The binder covers a surface of helices, strands and loops on a putative Se/S carrier protein-like domain-containing protein from Syntrophomonadaceae. The patch mixes nonpolar side chains with polar and charged groups. All structures and binding changes described here are computational predictions, not observations.

Target sequence: MDKSLFRTNDYCLFTFGSTSHALKAEAHLKRIGANFITIPTLREISASCGLSIKMYCDNREAYYCSIKENNILVDGVYHVTKRGNKLELQKIEGK

Starting binder, an 88-residue minibinder: GKEIEKLLEKLSKSLKKVKGMSFEEAEKKTNELYDEVIEEFIKLGFSIYAFVKAISKVIQKAFEKYGFSEELYYLMFMVLVEVVQANQ

Co-folded model of the target and the binder:
């Protein structure tokens, strides 16, 4: 587990509509040596799958494109910022 | 049915005992517990996806009930994915 990624208060998140796609995305990202962690989906997000993928936002577009090229469906993409006890959640549209 | 429910209840109680272990001990114990449960799911004809869904719910309920650290909570999900990948 990357301790810096685990602790960051500013990150990007993929959510999934099914467990199948979440697991395929995880396996794919492992295969390409991506820097990510699998986390429980934030309770603030309405999603069908309770598994989400956390990454540094600098990697978001590259990982998204790689997953899409492998016919793995991402349900939602979010930018998450935690400031003290406040969680800011911005859904990234059209990507 | 009721066989899986009893197994998941036992898992939930066993996960309580992981609280307070070192990270390495918690990882090893959690892996052992999930291996036993996934064996039974496969034996009864359940899919790996059903296993992930059930264990995710158990972890979430245990976190709420027993008050695990966020680090332990993430570890429990990390181990879940590792166990699933080893059985695909």
């Amino acid at each position: 587990m990357d301790k810096s990624l685990f602790r960051t208060n500013d990150y990007c998140l993929f959510t999934f509509g099914s467990t199948s796609h979440a697991l395929k995305a995880e396996a794919h990202l492992k295969r390409i040596g991506a820097n990510f962690i699998t986390i429980p989906t934030l309770r603030e997000i309405s999603a069908s799958c309770g598994l989400s993928i956390k990454m540094y936002c600098d990697n978001r577009e590259a990982y998204y494109c790689s997953i899409k090229e492998n016919n793995i469906l991402v349900d939602g993409v979010y930018h998450v910022t935690k400031r003290g006890n406040k969680l800011e959640l911005q859904k990234i549209e059209g990507k | 049915g009721k066989e899986i429910e009893k197994l998941l209840e036992k898992l939930s109680k066993s996960l309580k005992k992981v609280k307070g272990m070192s990270f390495e001990e918690a990882e090893k114990k959690t892996n052992e517990l999930y291996d036993e449960v996934i064996e039974e799911f496969i034996k009864l004809g359940f899919s790996i996806y059903a296993f992930v869904k059930a264990i995710s719910k158990v972890i979430q309920k245990a976190f709420e009930k027993y008050g695990f650290s966020e680090e332990l909570y993430y570890l429990m999900f990390m181990v879940l994915v590792e166990v699933v990948q080893a059985n695909q």

The binder faces the target with helices 3 and 4. Every substitution is in the binder, and each candidate is built on and compared with the current lead, initially the starting binder.

## Candidate 1: V52T and Q85R

V52 on helix 3 rests against target T19 and L51, while Q85 on helix 4 hydrogen-bonds to target E26. The candidate ranks far lower. It has no reliable predicted placement, so contacts cannot show which substitution is responsible.

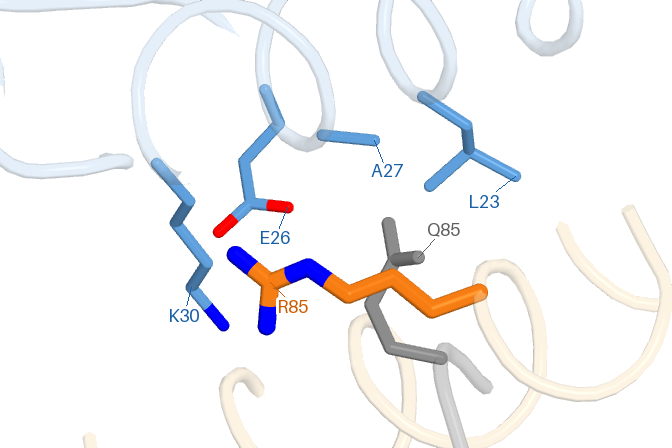
Q85R, overlaid on the earlier pose, near target L23, E26 and A27, with the old side chain gray, the new one orange and target residues blue. Each close-up shows one of several predicted models, with close polar atoms joined by dashes; a bond that most other predictions lack is treated as absent in the text.

## Candidate 2: G1S and F77T

G1 makes no lasting target contact, and F77 on helix 4 lies against target P40 and L51. This pair ranks higher and becomes the current lead. S1 stays off the target, while T77 meets target T38, I39 and P40. The binder shifts, bringing its S56 into a hydrogen bond with the target G50 backbone and its I59 onto target P40. Removing the ring may permit a closer fit, though F77T is not tested alone.

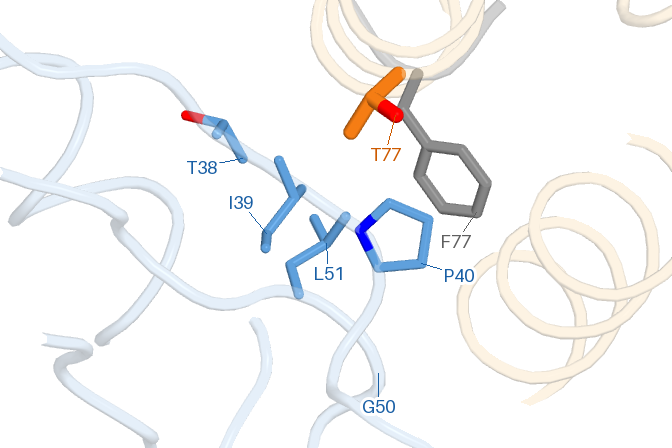
F77T beside target T38, I39, P40, G50 and L51.

## Candidate 3: Y73Q and E82D

On helix 4, Y73 covers target I39 and P40, and E82 has no regular partner. The result ranks lower. Q73 keeps only P40, and D82 remains unengaged. Glutamine probably covers this nonpolar patch less well than a ring, although a shorter residue 82 could also affect the helix.

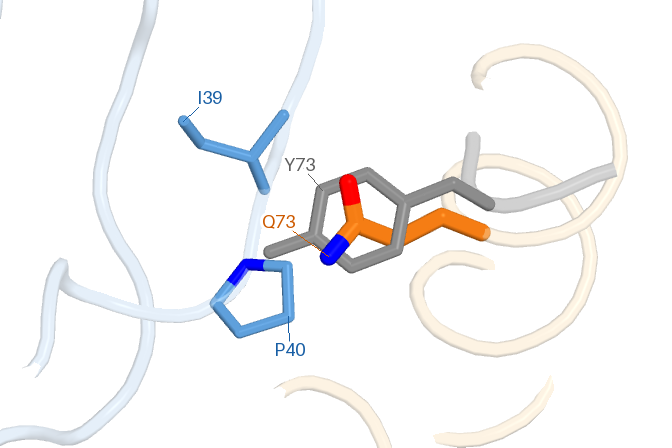
Y73Q with target I39 and P40.

## Candidate 4: V81T and Q88L

V81 on helix 4 contacts target L23, which the terminal Q88 only grazes. Together the substitutions rank far lower. T81 reaches target L23, E26 and L51, L88 remains marginal, and binder Y73 loses target I39. Placing a hydroxyl between leucines may be costly, but its effect is not separated from that of Q88L.

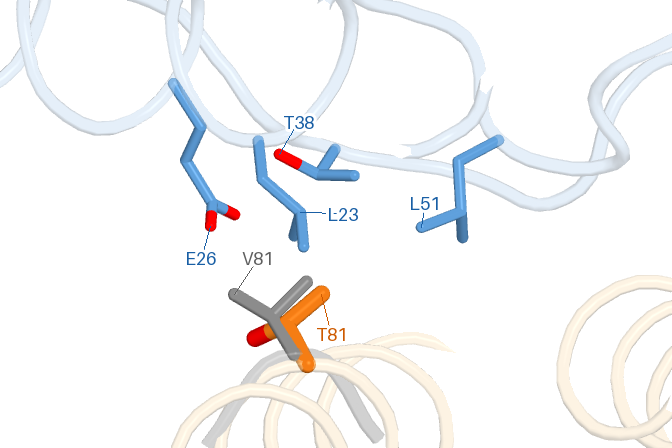
V81T among target L23, E26, T38 and L51.

## Candidate 5: E70F and Y73W

E70 on helix 4 lies against target F6 and R7, and Y73 against target I39 and P40. This candidate ranks far lower, and its placement is uncertain. Larger rings may crowd the site, or the acid near R7 may be missed.

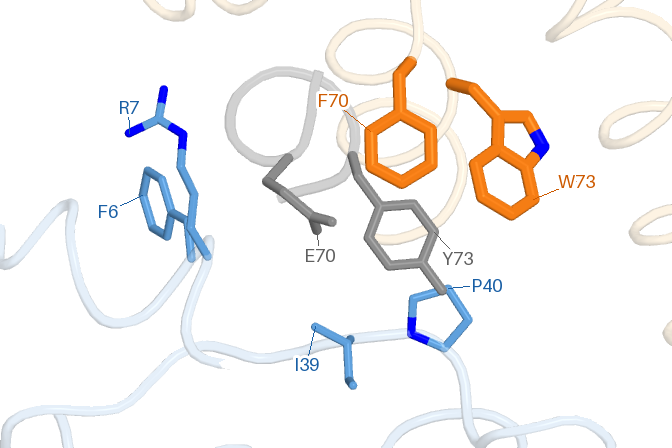
E70F and Y73W, overlaid on the earlier pose, with target F6, R7, I39 and P40.

## Candidate 6: Q85R

In the current lead, Q85 only brushes target E26. Arginine here ranks far higher and is carried forward. R85 forms a salt bridge with E26 and a hydrogen bond to the target L23 backbone. Binder K53 and S56 also gain hydrogen bonds to the backbone of target S48 and T41, respectively. A long, positive side chain appears well matched to E26, so candidate 1 may reflect V52T or the earlier pose.

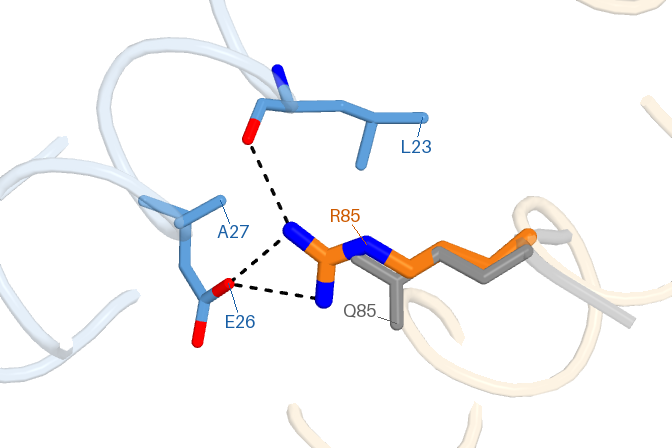
Q85R next to target L23, E26 and A27.

## Candidate 7: Y49Q and V52Y

Y49 on helix 3 lies along target S18, S48 and C49 and hydrogen-bonds to the S48 backbone. V52 sits against target G50 and L51. The pair ranks far lower, with no dependable pose. Tyrosine may be too large at 52, but the substitutions cannot be judged separately.

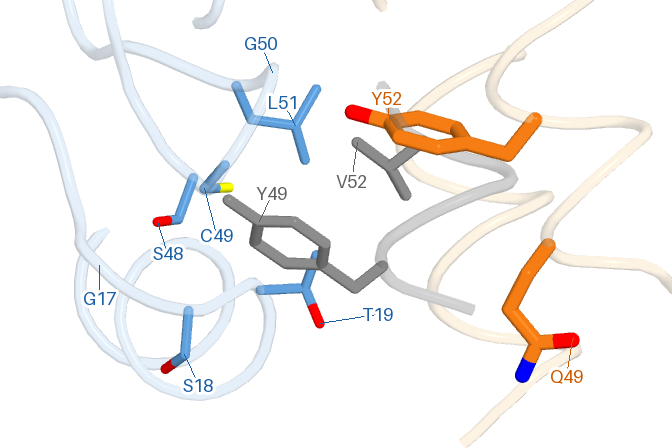
Y49Q and V52Y near target G17 to T19 and S48 to L51.

## Candidate 8: V52T

This substitution adds a hydroxyl where valine meets target G50 and L51. On its own, it ranks far lower. T52 keeps those neighbors, but binder K53, S56 and Q60 lose hydrogen bonds to the target backbone at S48 and T41. The local contacts do not explain the drop, which may come from a looser seating of helix 3.

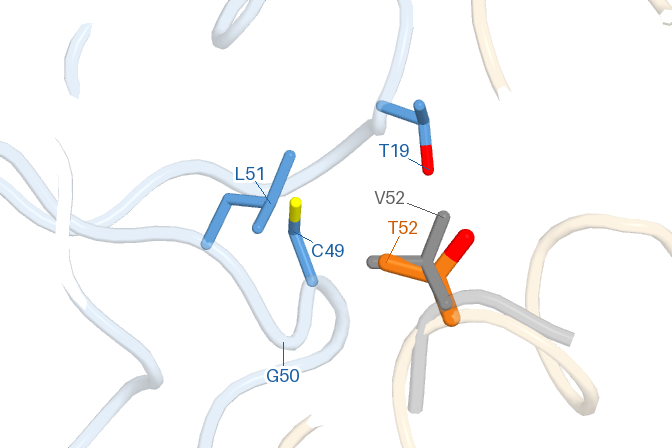
V52T with target T19, C49, G50 and L51.

## Candidate 9: E64T and V84Y

E64 on helix 3 forms a salt bridge with target R43, and V84 on helix 4 lightly touches target T19 and L23. These changes rank lower. T64 makes a hydrogen bond to R43, Y84 leans on L23, and the pose shifts, taking binder Y49 away from target S48 and C49. Either the lost charge pair or the added bulk could be responsible.

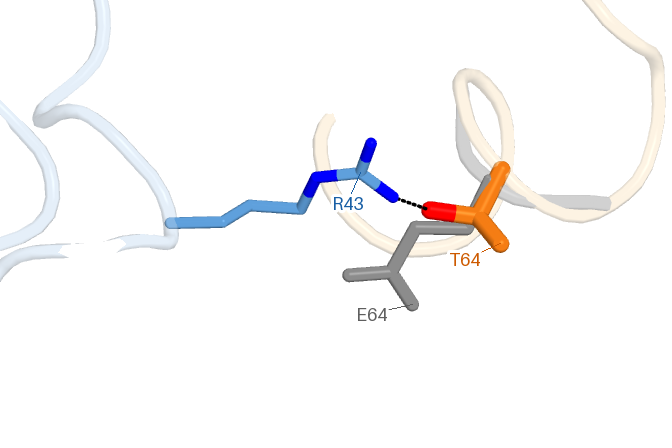
E64T near target R43, with the old binder overlaid on the new pose.

## Candidate 10: V52T and K61D

V52 contacts target G50 and L51, while K61 on helix 3 lies against target R43, a like charge. The combination ranks higher, and both substitutions enter the current lead. D61 forms a salt bridge with R43, and T52 adds target T19 to its contacts. Only K61D distinguishes this candidate from candidate 8, so the charge reversal accounts for that difference, probably by turning repulsion into attraction. Whether T52 itself helps here is unknown.

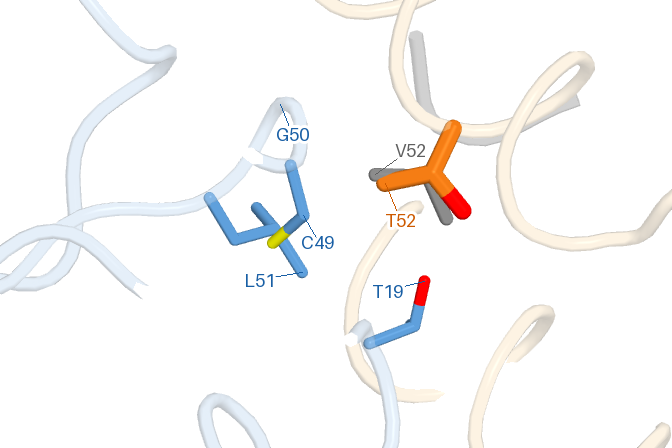
V52T alongside target T19, C49, G50 and L51.

## Candidate 11: K2N and Q60L

K2 on helix 1 has no consistent target contact. Q60 on helix 3 touches target P40 and R43 and hydrogen-bonds to the target T41 backbone. The candidate ranks about level, so the current lead stays. N2 remains off the target, and L60 keeps P40 and R43 without the hydrogen bond. Binder R85 regains its bond to the target L23 backbone, which may compensate.

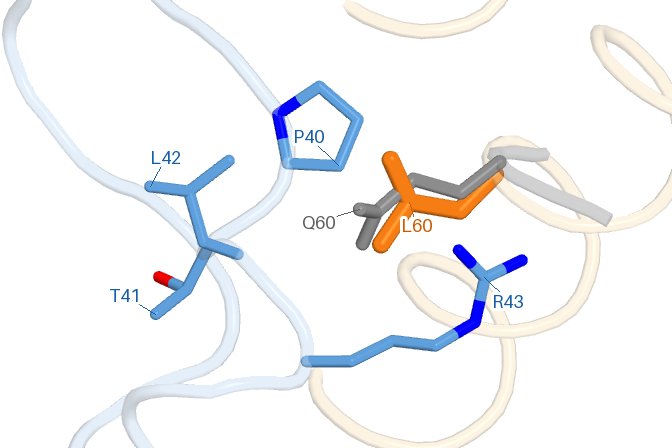
Q60L beside target P40, T41, L42 and R43.

## Candidate 12: E64K and E70H

E64 forms a salt bridge with target R43, and E70 forms one with target R7 while touching target F6. Replacing both ranks far lower. Neither new residue holds a contact, the binder moves, and its E71 loses a salt bridge to target K3. The likely cause is poorer charge matching, though each substitution's share is unknown.

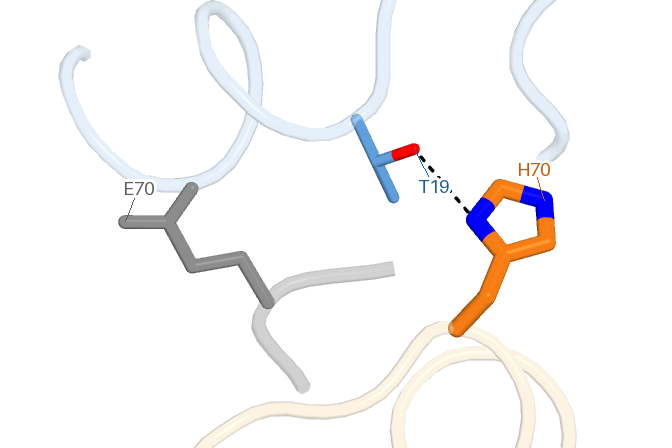
E70H and target T19, with the old binder overlaid on the new pose.

## Candidate 13: Q60W and V84K

Q60 sits against target P40, T41 and R43, and V84 against target T19 and L23. The outcome is a far lower rank and no trustworthy pose. Tryptophan may crowd the target loop, and lysine may be poorly suited to the surface around L23.

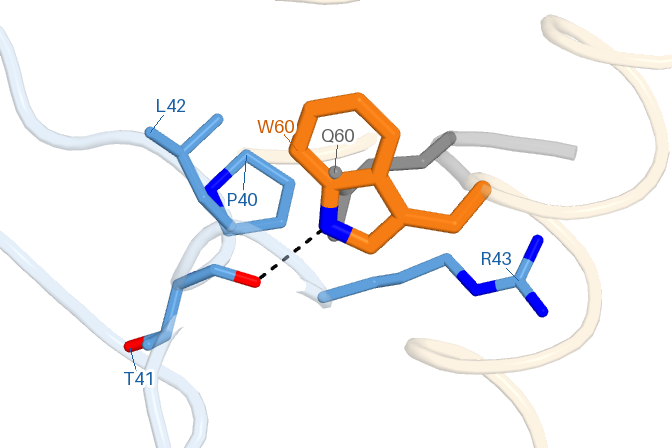
Q60W near target P40, T41, L42 and R43.

## Candidate 14: Q60Y

Tyrosine replaces the glutamine that contacts target P40 and R43 and bonds to the T41 backbone. It ranks lower. Y60 touches target P40, L42 and R43 without that bond, while binder Y49, T52 and K53 lose contacts with target S18, G50 and S48, respectively. Leucine is tolerated without the bond, so the ring's bulk is the likelier problem.

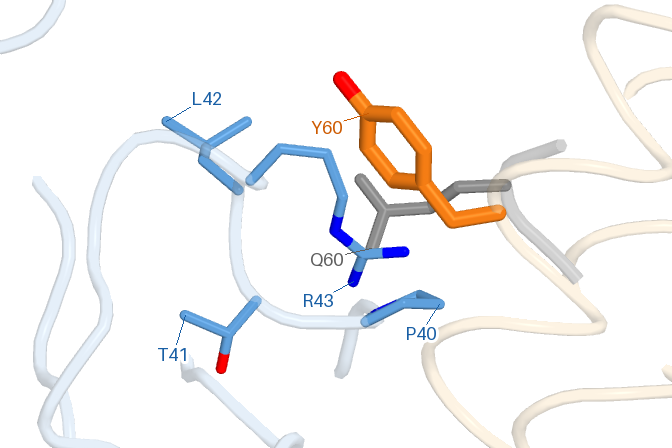
Q60Y against target P40, T41, L42 and R43.

## Candidate 15: Y49D

Y49 lies along target S18, S48 and C49, hydrogen-bonding to the backbone of the latter two. Aspartate ranks about the same and is not kept. D49 instead hydrogen-bonds to the side chain and backbone of target T19, which binder T52 now also bonds to. These polar contacts seem to offset those lost along the target loop.

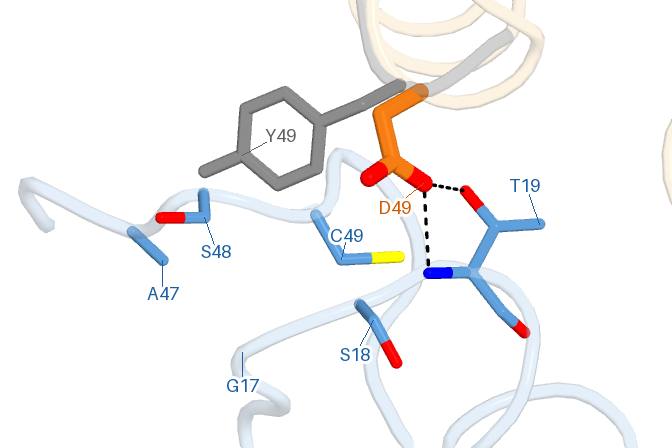
Y49D near target G17 to T19 and A47 to C49.

## Candidate 16: Y73F and T77I

Y73 contacts target F6 and P40, and T77 contacts target I39 and P40. The rank is essentially unchanged, and the current lead is retained. F73 keeps the same partners and I77 meets target T38 and P40, although binder S56 and Q60 lose their bonds to target T41. Neither hydroxyl appears essential, suggesting that shape matters more here.

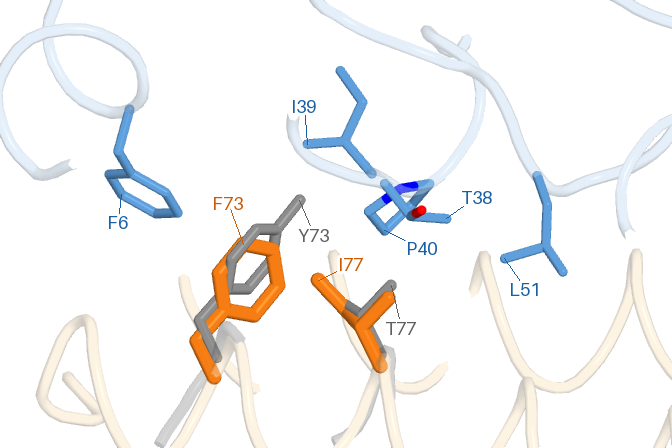
Y73F and T77I with target F6, T38, I39, P40 and L51.

## Candidate 17: V81W

V81 now rests against target L51. With tryptophan in its place, the design ranks far lower. W81 spreads across target A22, L23, E26, T38, L51 and I53, while binder Y49 loses target S18. The broader contact does not explain the drop, but the ring may overfill a site suited to valine.

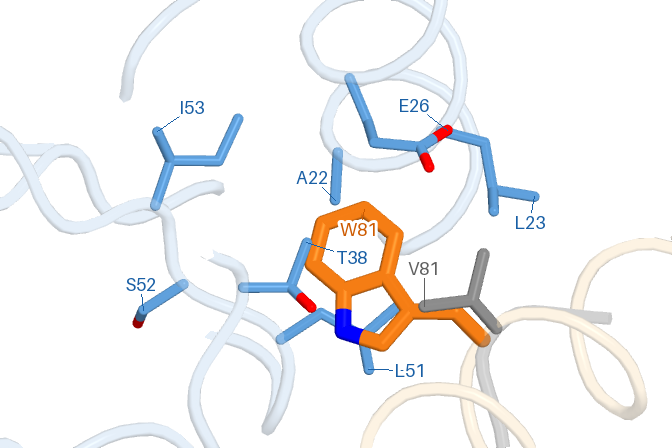
V81W among target A22, L23, E26, T38, L51, S52 and I53.

## What the predictions favor

Candidate 10 is the best design overall, carrying G1S, V52T, K61D, F77T and Q85R. It ranks far higher than the starting binder, and its interface is predicted with confidence.

Final sequence: SKEIEKLLEKLSKSLKKVKGMSFEEAEKKTNELYDEVIEEFIKLGFSIYAFTKAISKVIQDAFEKYGFSEELYYLMTMVLVEVVRANQ

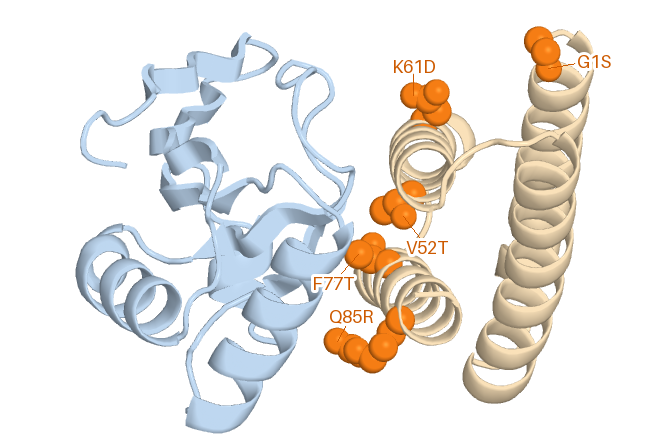
The final complex, with the target pale blue, the binder pale orange and side chains that differ from the start as orange spheres.

The predictions favor charge matching around a close-fitting center. The clearest gains come from binder R85 opposite target E26 and from D61 opposite target R43. Binder E64, E70 and E71 add pairings with target R43, R7 and K3, respectively.

In the center, the favored side chains are a tyrosine or phenylalanine at binder 73 over target F6 and P40, threonine or isoleucine at 77, and valine at 81 and 84 near target L51 and L23. Position 52 appears to need a small side chain, with threonine succeeding only alongside D61. Binder K53, S56 and Q60 hydrogen-bond to the target loop backbone, although leucine is tolerated at 60. Position 49 accepts either tyrosine or aspartate.

The predictions disfavor large rings at binder 60 and 81 and positive charge facing target R43. Less certainly, because the evidence comes from paired substitutions, they argue against bulk at 52 and 84, a polar residue at 81, and removing the acids at 64 and 70.